# A nanobody against a Methylobacterium DUF3572 protein

An arginine stood at one side of the binding site, with two loops of the starting nanobody gathered around it and a third reaching in. It belonged to the target, a DUF3572 family protein from an unclassified Methylobacterium, possibly a single domain of it. All structures and binding effects here were computed, not measured, and may be mistaken.

Target sequence: MNRKSLQDDGSTRATAADHNLAVDVLGWMVADEDRLFPFLNATGLSPEDVRASLSDPAFLVGVLDHVMGDEPVLLACAQGLDIKPERIAAAWRRLSPQQSDEF

Starting nanobody: DVQLVESGGGLVQAGGSLGLSCAASGTTFSILYVGWYRQAPGKQREMVATSWDEDILRYADSAKGRFTISRDNAKNTVYLQMNSLKPEDTAVYYCNYVLEDPDEGIESYWGQGTQVTVSS

A model of the two together, with the target as the first chain:
Amino acid sequence: MNRKSLQDDGSTRATAADHNLAVDVLGWMVADEDRLFPFLNATGLSPEDVRASLSDPAFLVGVLDHVMGDEPVLLACAQGLDIKPERIAAAWRRLSPQQSDEF
Amino acid sequence: DVQLVESGGGLVQAGGSLGLSCAASGTTFSILYVGWYRQAPGKQREMVATSWDEDILRYADSAKGRFTISRDNAKNTVYLQMNSLKPEDTAVYYCNYVLEDPDEGIESYWGQGTQVTVSS
Repeated sequence: MNRKSLQDDGSTRATAADHNLAVDVLGWMVADEDRLFPFLNATGLSPEDVRASLSDPAFLVGVLDHVMGDEPVLLACAQGLDIKPERIAAAWRRLSPQQSDEF
Repeated sequence: DVQLVESGGGLVQAGGSLGLSCAASGTTFSILYVGWYRQAPGKQREMVATSWDEDILRYADSAKGRFTISRDNAKNTVYLQMNSLKPEDTAVYYCNYVLEDPDEGIESYWGQGTQVTVSS
């Protein structure tokens, strides 16, 4: 069934690898102010919130939500992390608490 | 006001090792994140290794098990130890510092890059 995702890692459950990928996406975003500031503006978060939220799953889902909402950003991020964009999408689906019910 | 100086690049045979360093000078208020990126000809710059607050270290899949990032906050220097080098590691390596500035917010700084060439 298509709910098993695009087969990036073949799992439907979030893993430590998904969390770590979200951290890498955040790292890519903070390295470029042109990517970071639209994210902060869209979410209302302050720069100080970025440091405090590295271990916060809800913050990291929000980072992935932002990237997933803009295909050019998603593709650029995948290139910057040297991964397939499907791997980001799969992590986003597994980490999002509402994704499995509304897919 | 912040200057980054990378060093340690060069030519090495496959299987060899290189150590890169990146020293930041100037006013560095609070370091949020430091990292190493690389750019091979015809490719976009890609993440290699990153460090958040010394406790959170991340590596690209291509670097895991071979590369080690470390930092010396007292010297404002970040290091990348690269072992078991492969020709596909050939690239210009850039260091990146992201700082929290009281007046300017978050600012990202990049070094000028150091060439690493791995021959077969």

Residues are numbered sequentially along each chain, without an antibody scheme. The arginine was target Arg51, and the rest of the mostly helical site included a nonpolar stretch around Gly27, Val30 and Ala31, bordered by acidic residues. Each candidate was made from, and compared with, the parent sequence, meaning the best design up to that point.

## 1. I31N/Y33K

In CDR1, the backbone of Ile31 hydrogen-bonded to target Arg51, and Tyr33 lay against target Gly27 and Val30. The candidate was predicted to bind far more weakly. It could not be placed reliably on the target. A lysine charge on that nonpolar surface was a plausible cause, though Asn31 may have contributed.

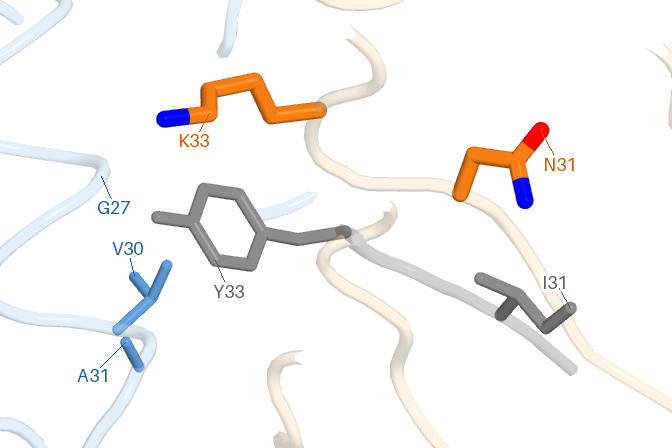
I31N/Y33K with target Gly27, Val30 and Ala31, showing old side chains in gray, new ones in orange and target residues in blue. The close-ups each come from a single predicted structure, whose polar contacts are dashed; the text follows the consensus of the predictions, so the two can differ.

## 2. Y33A/I56R

Tyr33 was mutated again, along with CDR2's Ile56, which rested on target Leu54. Computed binding fell sharply, and again no trustworthy complex emerged. Alanine may have left target Gly27 and Val30 uncovered, and arginine may have been a poor neighbor for a leucine.

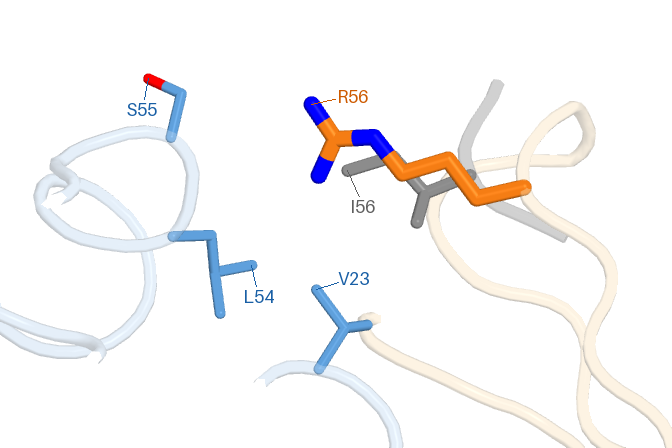
I56R with target Val23, Leu54 and Ser55.

## 3. I56V/S108W

Ile56 touched target Leu54, while Ser108 in CDR3 hydrogen-bonded to target Ala31 and Glu33. This candidate ranked lower. Val56 kept its contact, and Trp108 spread from target Val30 to Phe37, but binder Ile106 lost target Leu36 and binder Ser30 lost Arg51. The large ring may have displaced its neighbors.

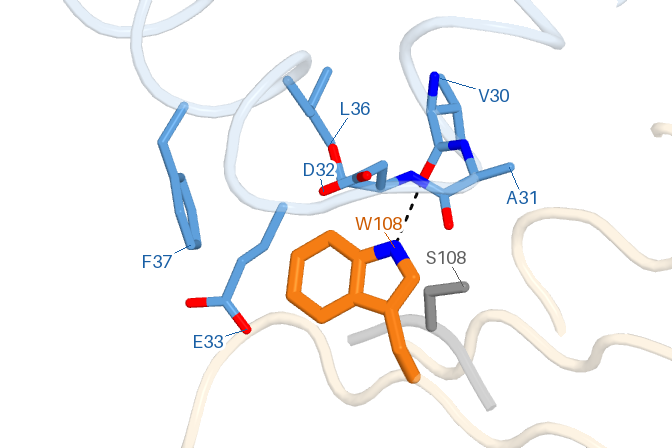
S108W with target Val30, Ala31, Asp32, Glu33, Leu36 and Phe37.

## 4. N96Y/E107Q

In CDR3, Asn96 only grazed target Ala31, as Glu107 did target Glu33. The pair was predicted to be harmful. Tyr96 pressed against target Val30 and Ala31, Gln107 found no lasting partner, and the nanobody shifted, breaking its hydrogen bonds from Ser30 to target Arg51 and from Gln44 to target Gln79. There was probably too little room for tyrosine.

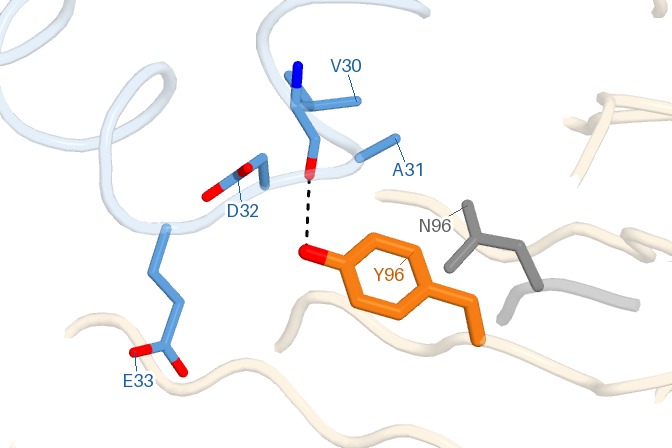
N96Y with target Val30, Ala31, Asp32 and Glu33.

## 5. F29G/E107K

Phe29 in CDR1 had no consistent target contact, and Glu107 brushed target Glu33. Computed binding went up, and this became the parent sequence. The contacts did not explain the gain: Gly29 stayed clear of the target and Lys107 remained peripheral. A positive charge near the target glutamate may have helped, or glycine may have eased the loop's conformation.

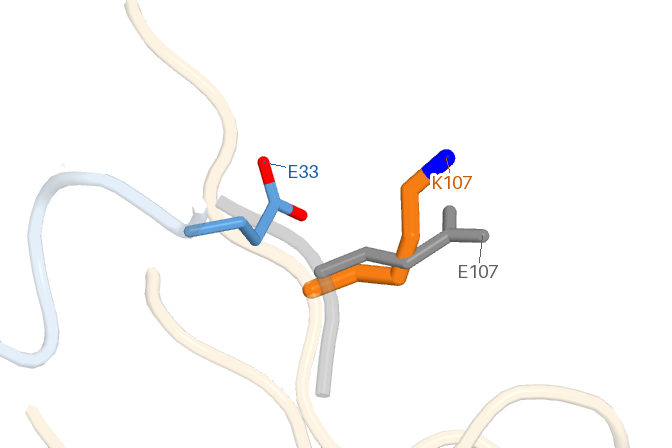
E107K with target Glu33.

## 6. Y33L

This time Tyr33, covering target Gly27 and Val30, was mutated alone. The candidate was predicted to bind more tightly and was carried forward. Leu33 covered the same residues, and binder Arg58 picked up target Val23. A medium-sized hydrophobic side chain apparently fitted this spot better than the ring, consistent with the poor results of the lysine and alanine candidates.

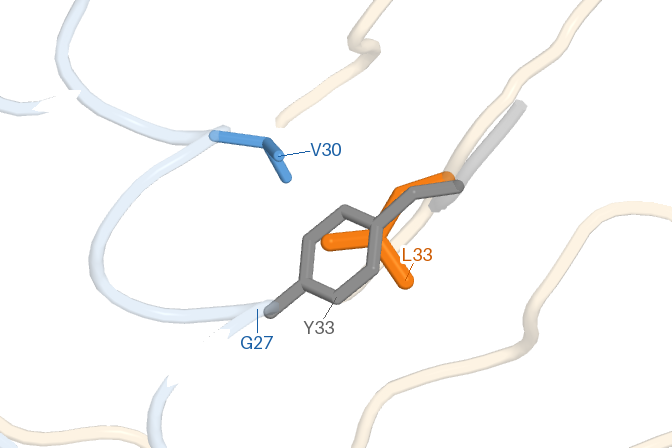
Y33L with target Gly27 and Val30.

## 7. D53P/E104D

Asp53 in CDR2 formed a salt bridge with target Arg51, whereas Glu104 in CDR3 had no regular partner. The mutations were predicted to be harmless, with no gain either, so the parent sequence stayed. Pro53 only skimmed target Arg51 and Leu54, and Asp104 remained free. The salt bridge seemed dispensable, perhaps because other binder residues also engaged the arginine.

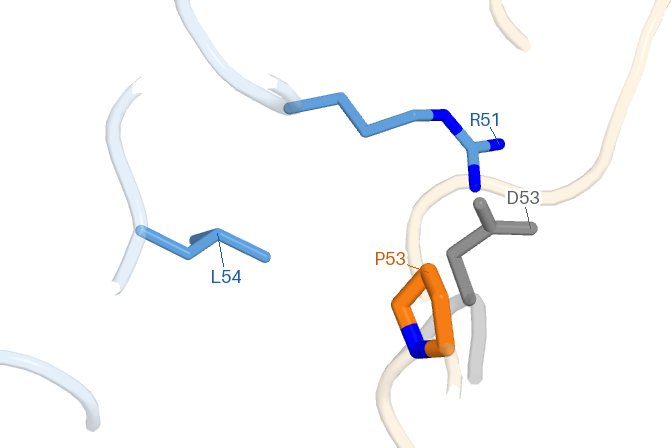
D53P with target Arg51 and Leu54.

## 8. L32E

Leu32 in CDR1 nestled against target Val50 and Arg51. The mutant ranked far lower. Glu32 hydrogen-bonded to the arginine's backbone but left Val50, while binder Ser30 and Glu100 lost their polar links to the arginine. Despite the positive charge nearby, this position appeared to need a hydrophobic side chain.

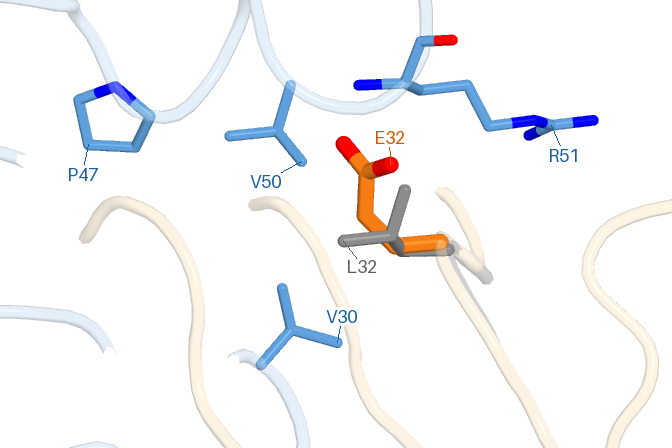
L32E with target Val30, Pro47, Val50 and Arg51.

## 9. R58K/E100D

Arg58 in CDR2 lay along target Asn20 and Val23 and made a salt bridge with Asp24; Glu100 in CDR3 made one with target Arg51. Computed binding dropped steeply. Lys58 hydrogen-bonded to Asn20 but lost its salt bridge, while Asp100 kept its own and came close to target Glu48. Both the missing ion pair and the new repulsion may have mattered.

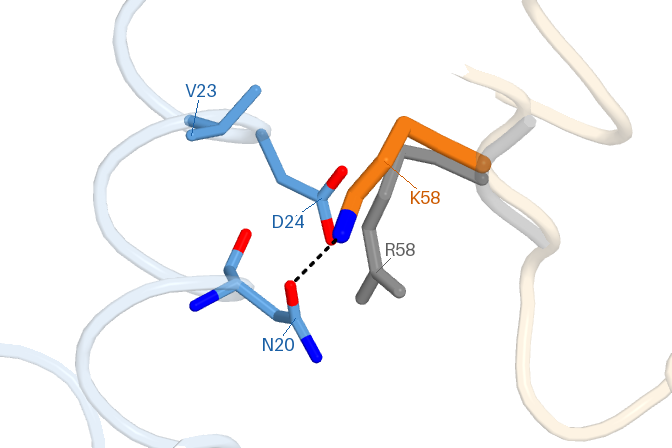
R58K with target Asn20, Val23 and Asp24.

## 10. D53E

Binder Asp53, paired with target Arg51, was lengthened by one carbon. The ranking was essentially unchanged, and the parent sequence was retained. Glu53 preserved the salt bridge. Together with the proline candidate, this suggested a tolerant position.

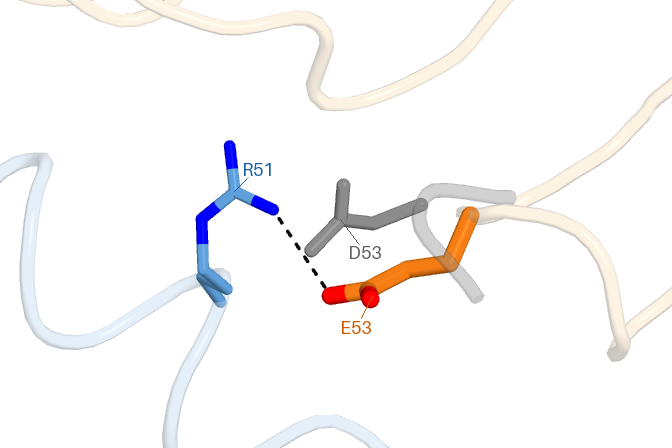
D53E with target Arg51.

## 11. V98A/E100I

In CDR3, Val98 contacted target Val30, and Glu100 was paired with target Arg51. This candidate was superior by the score and became the parent sequence. Ile100 lay across target Pro47, Glu48 and Arg51. Ala98 hardly reached Val30, but binder Tyr37, Asn96 and Trp110 settled against target Ala31. Removing an acid near Glu48 may have outweighed the lost salt bridge, or the smaller alanine may have allowed closer seating; neither mutation was tested alone.

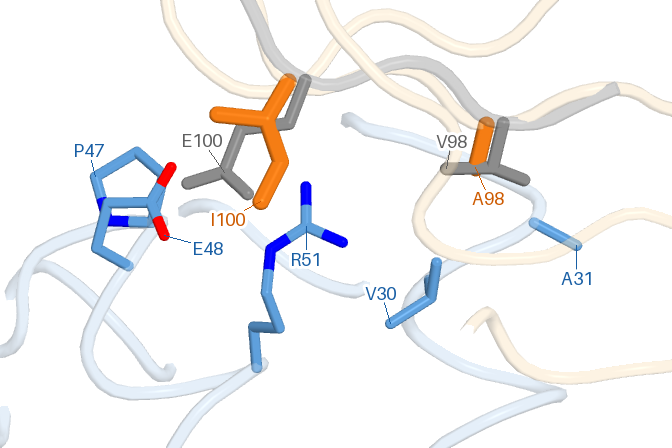
V98A/E100I with target Val30, Ala31, Pro47, Glu48 and Arg51.

## 12. R58E

The charge was reversed at binder Arg58, the salt-bridge partner of target Asp24. The mutation was predicted to be harmful. Glu58 still lay along target Asn20, Val23 and Asp24, but now set acid against acid, which probably accounted for the loss.

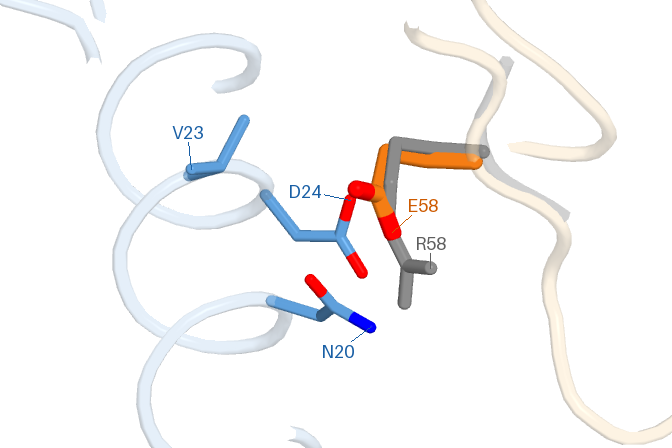
R58E with target Asn20, Val23 and Asp24.

## 13. S30E/W52V

Ser30 in CDR1 hydrogen-bonded to target Arg51, and Trp52 in CDR2 spanned target Val23, Leu26, Gly27, Val30 and Leu54. The result was far inferior by the score. Glu30 gained a salt bridge with the arginine, but Val52 reached only Val23 and Leu54. Uncovering so much nonpolar surface was the likelier cause, though the two effects were not separated.

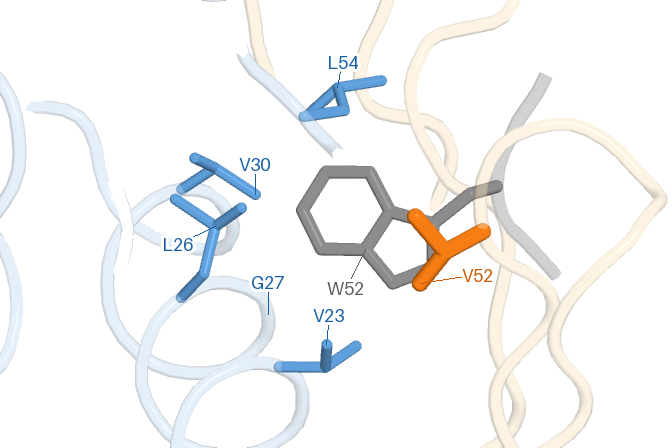
W52V with target Val23, Leu26, Gly27, Val30 and Leu54.

## 14. S30K/R58K

Binder Ser30 and Arg58, linked to target Arg51 and Asp24 respectively, both became lysine. Computed binding went down. Lys30 made no stable contact, and neighboring Ile31 lost its backbone hydrogen bond to the arginine, perhaps through charge repulsion. Lys58 again bonded to target Asn20 without bridging to Asp24, suggesting that arginine's longer, forked side chain suited that pairing better.

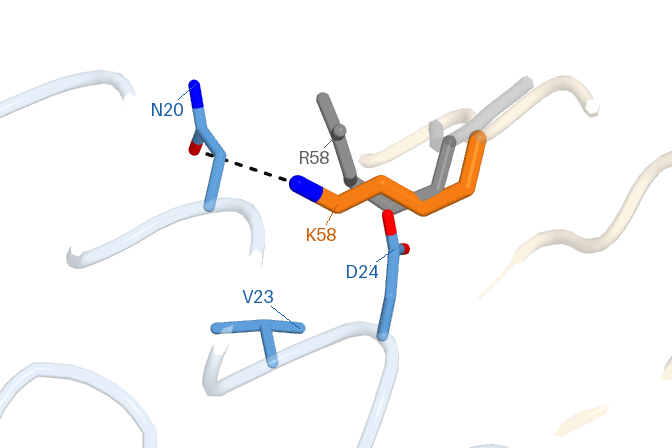
R58K with target Asn20, Val23 and Asp24.

## 15. I100P/I106V

In CDR3, Ile100 covered target Pro47, Glu48 and Arg51, and Ile106 touched target Leu36 and Pro47. The candidate was predicted to bind much more weakly. Val106 kept those contacts, but Pro100 fell away from the target, and binder Glu104 approached target Glu33. Proline probably both removed useful surface and reshaped the loop, although the valine could have shared the blame.

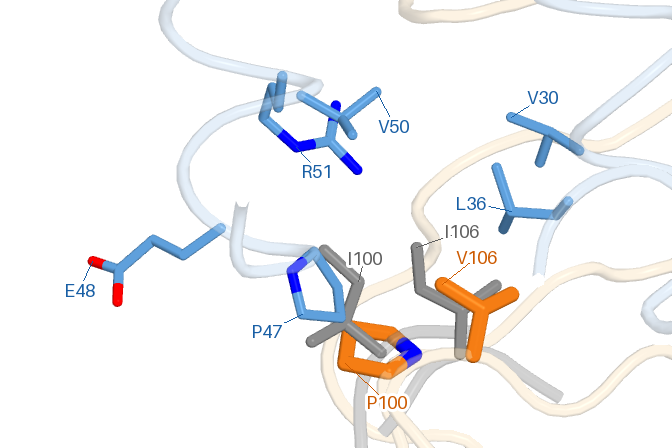
I100P/I106V with target Val30, Leu36, Pro47, Glu48, Val50 and Arg51.

## 16. L32D

Binder Leu32 by now sat among target Val30, Val50 and Arg51. Aspartate here ranked far lower. It formed a salt bridge with the arginine but abandoned both valines, and binder Tyr37 and Trp110 lost target Ala31. As with glutamate, a polar gain apparently could not pay for the lost hydrophobic contact.

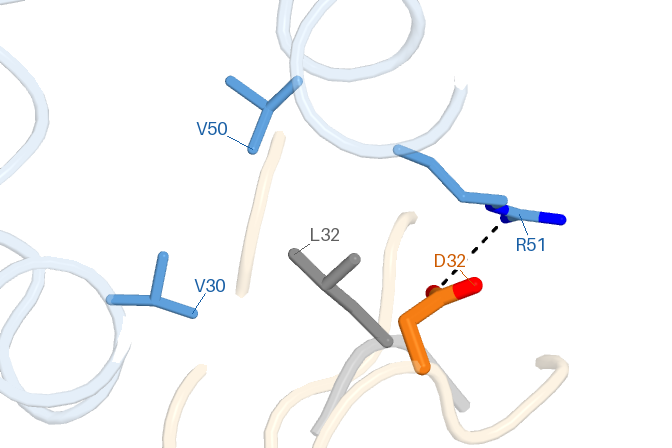
L32D with target Val30, Val50 and Arg51.

## The best design

Candidate 11 was the best overall, carrying F29G/Y33L/V98A/E100I/E107K. It was predicted to bind far more tightly than the starting nanobody, with a confidently modelled interface.

Final sequence: DVQLVESGGGLVQAGGSLGLSCAASGTTGSILLVGWYRQAPGKQREMVATSWDEDILRYADSAKGRFTISRDNAKNTVYLQMNSLKPEDTAVYYCNYALIDPDEGIKSYWGQGTQVTVSS

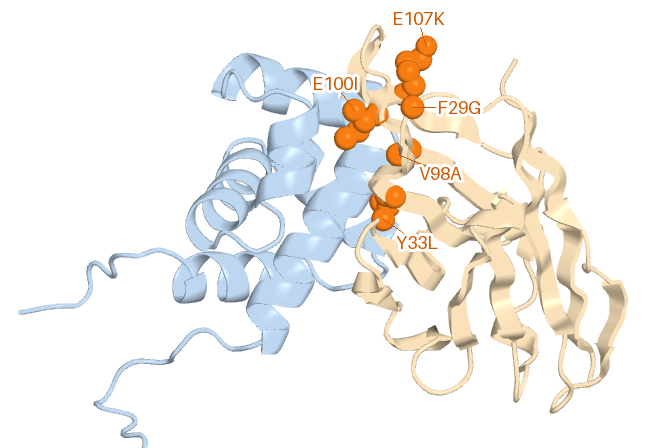
The final complex, with the target in pale blue, the binder in pale orange and side chains that differ from the start as orange spheres.

## What the target wanted

The predictions favored a well-fitted hydrophobic center: binder Leu32 against target Val30 and Val50, Leu33 over Gly27 and Val30, and Trp52 across the surface from Val23 to Leu54. Beside these, they favored binder Ile100 near target Pro47 and Glu48, gained together with a small residue at 98, and Arg58 opposite target Asp24.

Binder Ser30 and the Ile31 backbone held target Arg51, while position 53 was permissive. Framework contacts, including Met47 with target Leu81 and Asp61 with target Arg87, were present in both the starting and final designs but were never tested.

The predictions argued against acids at binder positions 32 and 58. Less certainly, because the mutations came in pairs, they disfavored lysine at 30, 33 or 58, small residues at 33 or 52, bulky rings at 96 or 108, and proline at 100. Above all, they favored keeping nonpolar contacts over adding another salt bridge to the target's arginine.